# Substitutions in a minibinder against an Acaryochloris DUF2004 protein

The site on this DUF2004 domain-containing protein from Acaryochloris is rich in aspartate and glutamate, interspersed with aromatic and aliphatic side chains on strands and loops. Carboxylates are strongly hydrated, so a binder must compensate for the water it displaces from them.

Target sequence: MFEIPYFGKIDNQNLPDYLETEIQFDKKSVELDLNFEALSLGEVELHQIKVFLGLLPQNIRLAQKYLNHLAKDNELVVEYFECHQDLIEDYGLRLELGTLILTRVGIYPSNECYSVFDFTFPNDLSDRFLSVVLNHDSCLIDITHES

Starting minibinder, 91 residues: MSELARFLLEGFRPSPASLELSDKDLVFIFYRRARRYLKRKGIKGSVSAIFSGEGGEARREIKALAEEYLERNPPSSPEARAYAALLEFLR

Predicted complex (target, then binder):
Amino acid sequence: MFEIPYFGKIDNQNLPDYLETEIQFDKKSVELDLNFEALSLGEVELHQIKVFLGLLPQNIRLAQKYLNHLAKDNELVVEYFECHQDLIEDYGLRLELGTLILTRVGIYPSNECYSVFDFTFPNDLSDRFLSVVLNHDSCLIDITHES
Amino acid sequence: MSELARFLLEGFRPSPASLELSDKDLVFIFYRRARRYLKRKGIKGSVSAIFSGEGGEARREIKALAEEYLERNPPSSPEARAYAALLEFLR
Repeated sequence: MFEIPYFGKIDNQNLPDYLETEIQFDKKSVELDLNFEALSLGEVELHQIKVFLGLLPQNIRLAQKYLNHLAKDNELVVEYFECHQDLIEDYGLRLELGTLILTRVGIYPSNECYSVFDFTFPNDLSDRFLSVVLNHDSCLIDITHES
Repeated sequence: MSELARFLLEGFRPSPASLELSDKDLVFIFYRRARRYLKRKGIKGSVSAIFSGEGGEARREIKALAEEYLERNPPSSPEARAYAALLEFLR
């Protein structure tokens, strides 16, 4: 019924709770999920999803840029890396924002916190994320530490 | 204390930018975290059932933990604001 990037055709008369798929970005697998959660979506909301996902590579780069512009002494950054001191010892990893990779993008239609970009250490070494939240216009809403 | 309640409330560190969000958007932070939890556990089900289930142990535990954490945080903090919005939603 309605075609969207990465997910193909969806029936807007019978939306699931969520859809998920895997995409490639910078030669790494990234989870992409679309969270309907009992919403009723019209053509406007579906079009917003189509536009946002049609620009997903650009939106990923923008989220990465927002993350990398955090100051080194930012409390969020300090707290995040304090939780990971063992990774230096065990794996020789550098505790800096440039080491983090994108592992997941979540889309939440009709929500001001429209998209969530989860960044963490490679190789599933951590279950904690620095998550960048953008609205549907790709403006920064928040950056959070999540587990 | 249930694993779900702790996941929702303890693994979350909002920034000061969260103070600009509406109560609805603040509550959605916990909806997002609930979906993340269910997905990690391989549990099928509605996120809203966690928050609206009358007499549910999870709902009661979420309320209790949110009340505790609201009291622990500075009143003007993003955490306190988010917990207050959640408690009003769960009223």

All complexes described here are computed models, and the binding outcomes are predicted from them rather than measured. Each trial is compared with the parent sequence, the best design at that point, and substitutions are carried forward only where stated.

## Trial 1: S15A/R32K

S15A/R32K gives a large predicted loss. In the parent sequence, binder Ser15 hydrogen-bonds to target Asp142, and binder Arg32 lies against target Tyr108 and Val116. Alanine lacks the hydroxyl, and lysine lacks the flat guanidinium group. The variant has no reliable modelled placement, and either substitution could be responsible.

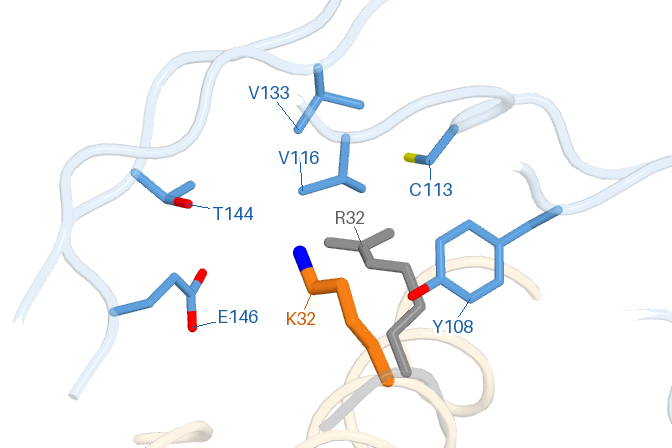
R32K near target Tyr108, Val116 and Glu146, with the old side chain gray, the new one orange and target residues blue. These views use one predicted model apiece and draw its polar contacts as dashes; only those that persist from model to model count as bonds in the text.

## Trial 2: F12H

With F12H, predicted affinity decreases sharply. Phe12, in a binder loop, only grazes target His145, yet the smaller, more polar histidine leaves the binding arrangement uncertain. So marginal a contact does not explain the loss.

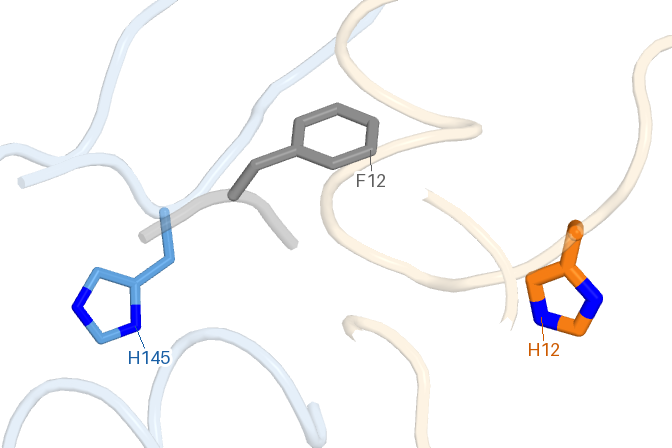
F12H near target His145, overlaid on the parent pose.

## Trial 3: R32Q/R33Y

R32Q/R33Y underperforms badly in silico. Both arginines belong to the binder's third helix, where Arg32 rests on target Tyr108 and Val116 and Arg33 forms a salt bridge with target Glu146. No dependable complex emerges, plausibly because positive charge is removed opposite an acidic surface.

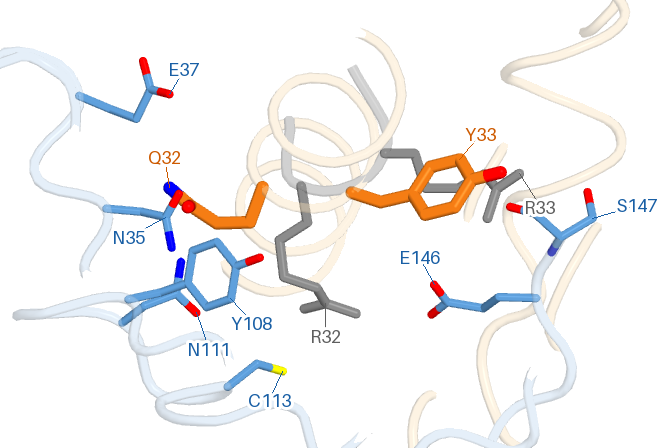
R32Q/R33Y superimposed on the parent pose, beside target Tyr108, Glu146 and Ser147.

## Trial 4: R35H

The predicted effect of R35H is negative. Arg35, in the binder's third helix, lies against target Tyr18 and pairs with target Glu37. The shorter, mostly neutral histidine instead hydrogen-bonds to target Asn35 and Arg104. New links from binder Arg40 to target Asp127 and binder Ser48 to target Glu37 apparently do not compensate.

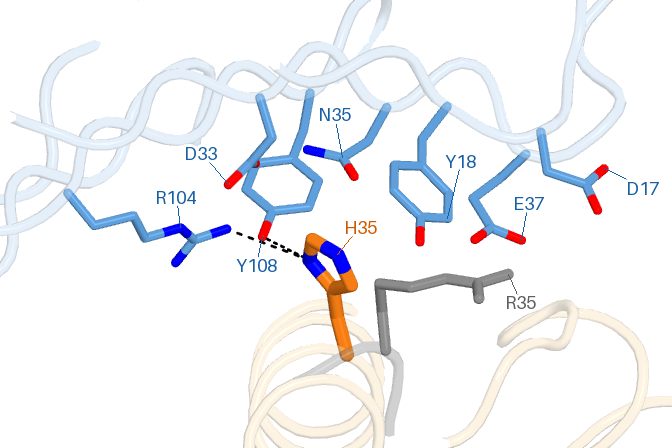
R35H among target Tyr18, Asn35, Glu37 and Arg104.

## Trial 5: R32A

R32A makes the design much less likely to bind, by the model. Alanine removes most of the side chain that covers target Tyr108 and Val116, and the binder cannot be placed with certainty. Changing Arg32 alone is therefore enough for a large predicted loss.

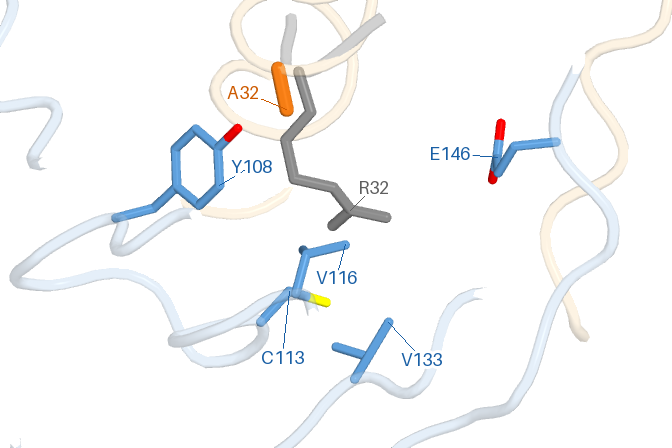
R32A opposite target Tyr108, Val116 and Glu146.

## Trial 6: G11L/P14L

G11L/P14L produces a steep predicted loss. Binder Gly11, in the first helix, makes a main-chain hydrogen bond with target Ser147, while binder Pro14, in the following loop, skims target Asp142 and Thr144. The variant yields no trustworthy complex. Glycine permits unusual backbone angles and proline restricts them, so either leucine may reshape this segment.

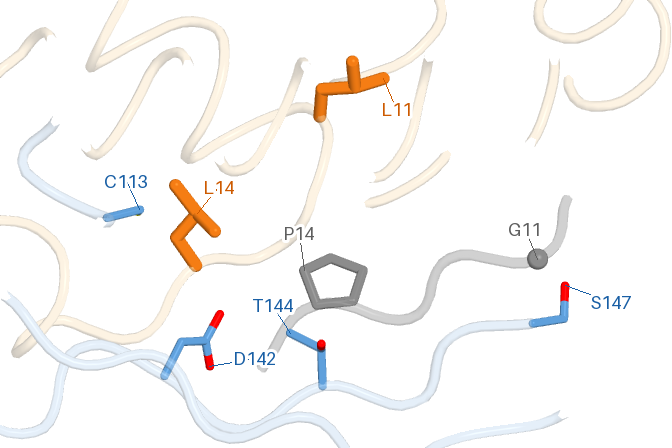
G11L/P14L laid onto the parent pose, near target Asp142, Thr144 and Ser147.

## Trial 7: L9V/V47P

L9V/V47P gives a predicted gain, and the variant becomes the parent sequence. Position 9, in the binder's first helix, has no persistent target contact as either residue. In its fourth helix, Val47 rests against target Glu37, which proline only brushes. The contacts do not explain the gain, and neither substitution can be credited alone.

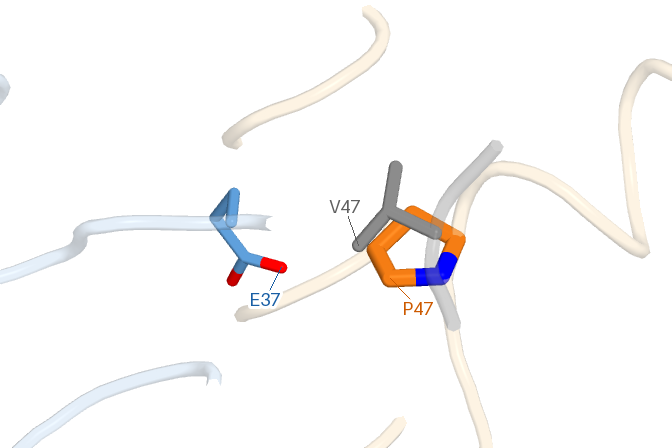
V47P beside target Glu37.

## Trial 8: R35K

Predicted affinity decreases with R35K. Lysine keeps the charge but settles against target Asp33 and Asn35, giving up target Tyr18 and the Glu37 salt bridge. Some contacts form elsewhere, while binder Gly11 and Arg13 lose their main-chain hydrogen bonds to the target. Arginine's reach and shape seem to matter beyond its charge.

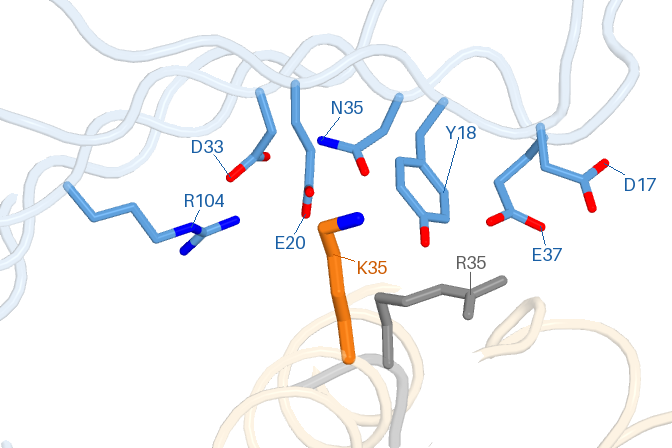
R35K with target Tyr18, Asp33, Asn35 and Glu37.

## Trial 9: R36L

R36L has a strongly negative predicted effect. Arg36, in the binder's third helix, forms salt bridges with target Asp118 and Glu146 and contacts target Phe129. Leucine removes a possible repulsion from target Arg104 but cannot pair with the acids, which probably matters more. The resulting complex is poorly defined.

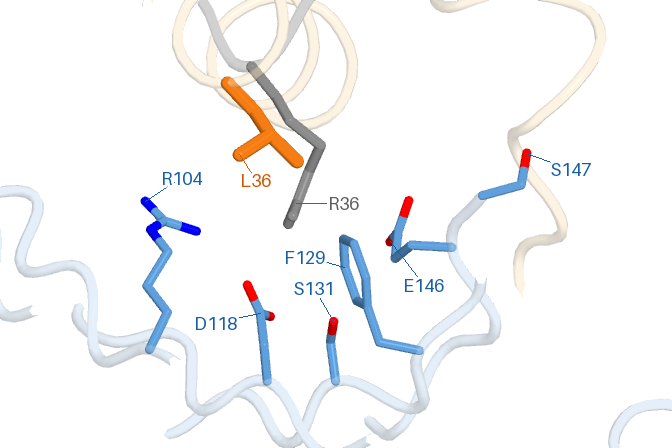
R36L near target Arg104, Asp118, Phe129 and Glu146.

## Trial 10: L21F/R35N

L21F/R35N underperforms by a wide margin in silico, with no reliable docking arrangement. Binder loop residue Leu21 sits against target Cys113, where phenylalanine may be too bulky. Asparagine lacks the length and charge with which binder Arg35 engages target Tyr18 and Glu37. The two effects cannot be separated.

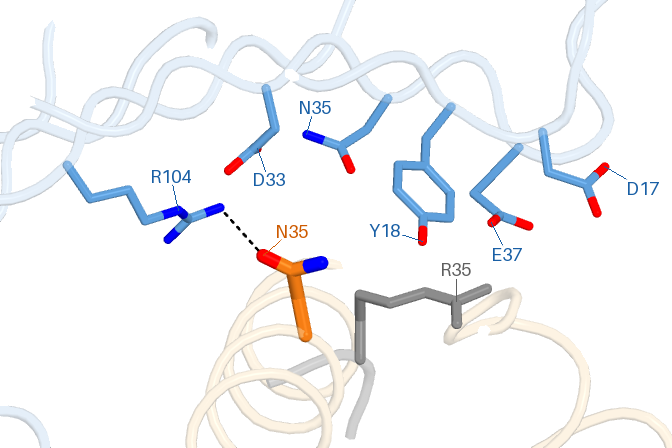
R35N facing target Asp17, Tyr18 and Glu37.

## Trial 11: L8I/S15L

With L8I/S15L, the model finds binding far less likely and the binder's position uncertain. Leu8, in the binder's first helix, makes no lasting target contact, whereas binder Ser15 hydrogen-bonds to target Asp142. A hydrocarbon beside that carboxylate is a plausible cause, although L8I may also contribute.

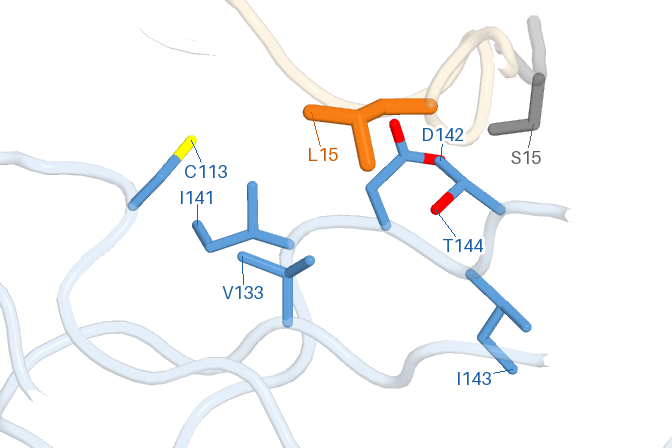
S15L overlaid on the parent pose, near target Asp142, Ile143 and Thr144.

## Trial 12: A17V/R32S

A17V/R32S brings a large predicted loss. Val17, in the binder's second helix, meets target Asp142 more fully than alanine does. Binder Ser32, however, hardly reaches target Tyr108 and Val116, and it loses the salt bridge that Arg32 makes with target Glu146 in this parent sequence. Hydrogen bonds appear elsewhere, but the main-chain links from binder Gly11 and Arg13 disappear. Given trial 5, R32S is the likelier cause.

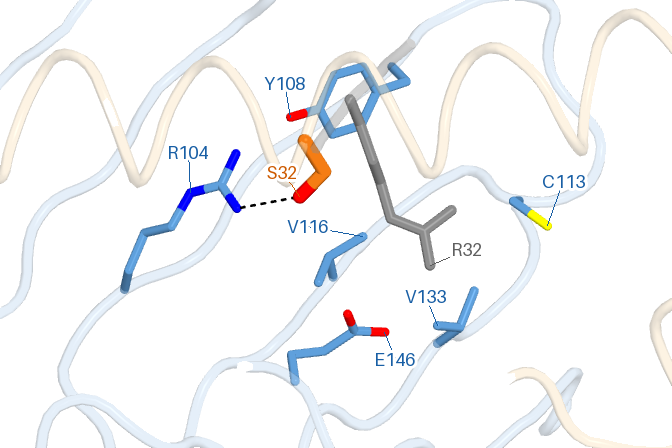
R32S beside target Arg104, Tyr108, Val116 and Glu146.

## Trial 13: F7L

F7L decreases predicted affinity greatly. Phe7, in the binder's first helix, leans on target Ser147, while leucine keeps no regular target contact. Binder Gly11 also loses its hydrogen bond to target Ser147, and binder Arg35 its salt bridge to target Glu37. The ring may thus help position the wider interface.

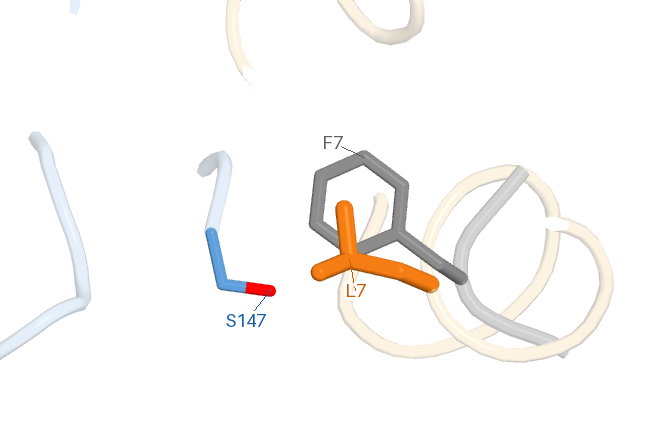
F7L next to target Ser147.

## Trial 14: S15N/R33T

The predicted effect of S15N/R33T is strongly negative, and no well-defined complex results. Asparagine is polar but may not reproduce the hydrogen bond from binder Ser15 to target Asp142. Threonine cannot replace the salt bridge from binder Arg33 to target Glu146. Either change could account for the loss.

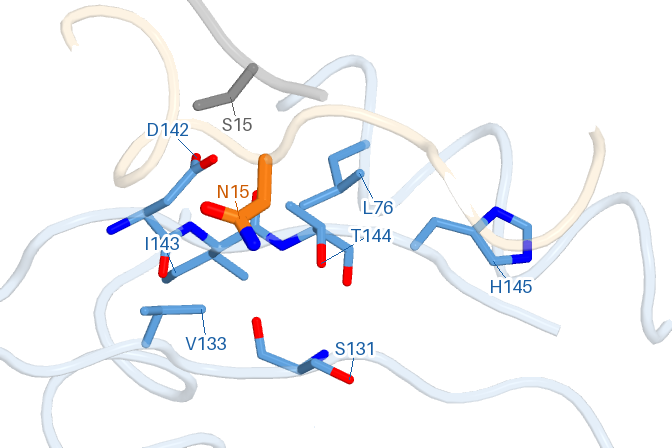
S15N superimposed on the parent pose, near target Asp142, Ile143 and Thr144.

## Trial 15: A17L

A17L gives a large predicted gain and joins L9V/V47P in the parent sequence. Binder Ala17 only grazes target Ile141 and Asp142, whereas leucine lies against target Leu140 and Asp142. Binder Ser18 adds a backbone hydrogen bond to target Asp142 and binder Phe12 meets target Glu146, although binder Phe7 leaves target Ser147. Contact between the leucines probably buries nonpolar surface and steadies the neighboring polar bonds.

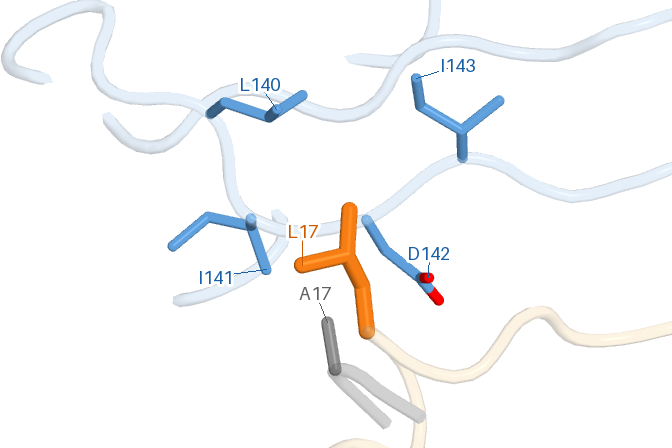
A17L alongside target Leu140, Ile141 and Asp142.

## Trial 16: G45E

G45E underperforms the parent sequence in silico. Gly45, in a binder loop, lightly touches target Asp17, and glutamate finds no stable partner. The contacts reveal little, but added negative charge near an acidic surface or reduced loop flexibility could be responsible.

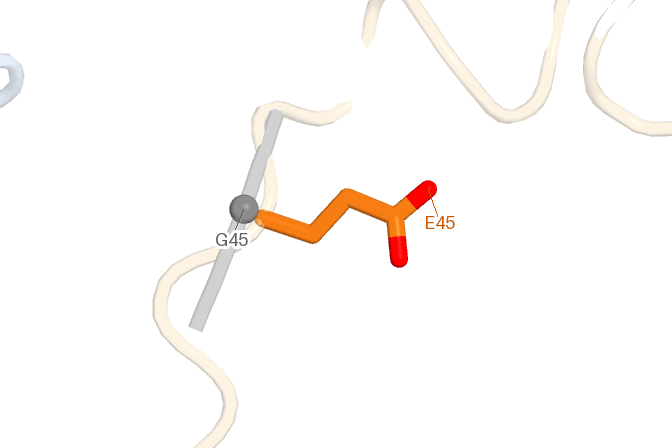
G45E, with no target residue close enough to be drawn.

## Trial 17: F12Y/S18R

F12Y/S18R results in a large predicted loss. Binder Phe12 contacts target Thr144 and Glu146, but tyrosine holds neither. In the binder's second helix, Arg18 rests against target Asp142 without the hydrogen bonds that serine makes. Among other shifts, binder Asp25 approaches the like-charged target Glu112, and binder Arg35 loses a salt bridge with target Asp17. Extra positive charge apparently cannot make up for lost fit, though neither substitution is tested alone.

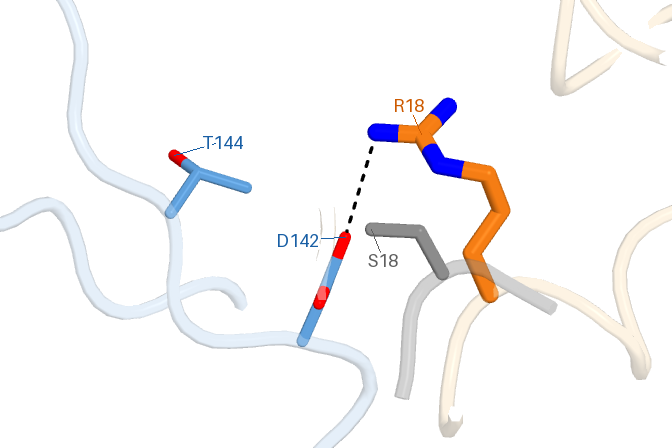
S18R near target Asp142 and Thr144.

## The design carrying L9V/A17L/V47P

The best design overall carries L9V/A17L/V47P. It far outperforms the starting sequence in silico and has a well-defined modelled interface.

Final sequence: MSELARFLVEGFRPSPLSLELSDKDLVFIFYRRARRYLKRKGIKGSPSAIFSGEGGEARREIKALAEEYLERNPPSSPEARAYAALLEFLR

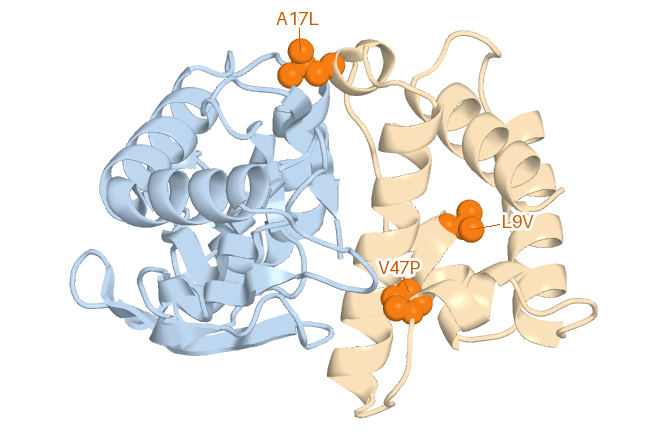
The whole final complex, with the target pale blue, the binder pale orange and side chains that differ from the start as orange spheres.

## What the predictions favor at this site

The predictions favor long, positively charged side chains along the binder's third helix. Binder Arg32, Arg35 and Arg36 each combine a salt bridge with aromatic contact, engaging target Glu146 and Tyr108, Glu37 and Tyr18, and Asp118 and Phe129, respectively. Single substitutions support arginine at each position. Binder Arg33 pairs with target Glu146, and binder Lys39 with target Glu20, Glu31 and Asp33, but their individual contributions are untested.

Along the target's C-terminal stretch, the models favor hydrogen bonding flanked by nonpolar contact. Binder Gly11 and Arg13 bond to the target backbone, and the small hydroxyl side chains of binder Ser15 and Ser18 engage target Asp142, although these serines are changed only alongside other residues. Binder Leu17, against target Leu140, provides the clearest predicted gain, and phenylalanine is preferred at binder positions 7 and 12.

The predictions argue against shortening or neutralizing the interface arginines, using lysine in place of binder Arg35, or adding an acid at binder position 45. On the weaker evidence of paired substitutions, they also discourage replacing binder Gly11, Pro14, Ser15 or Ser18.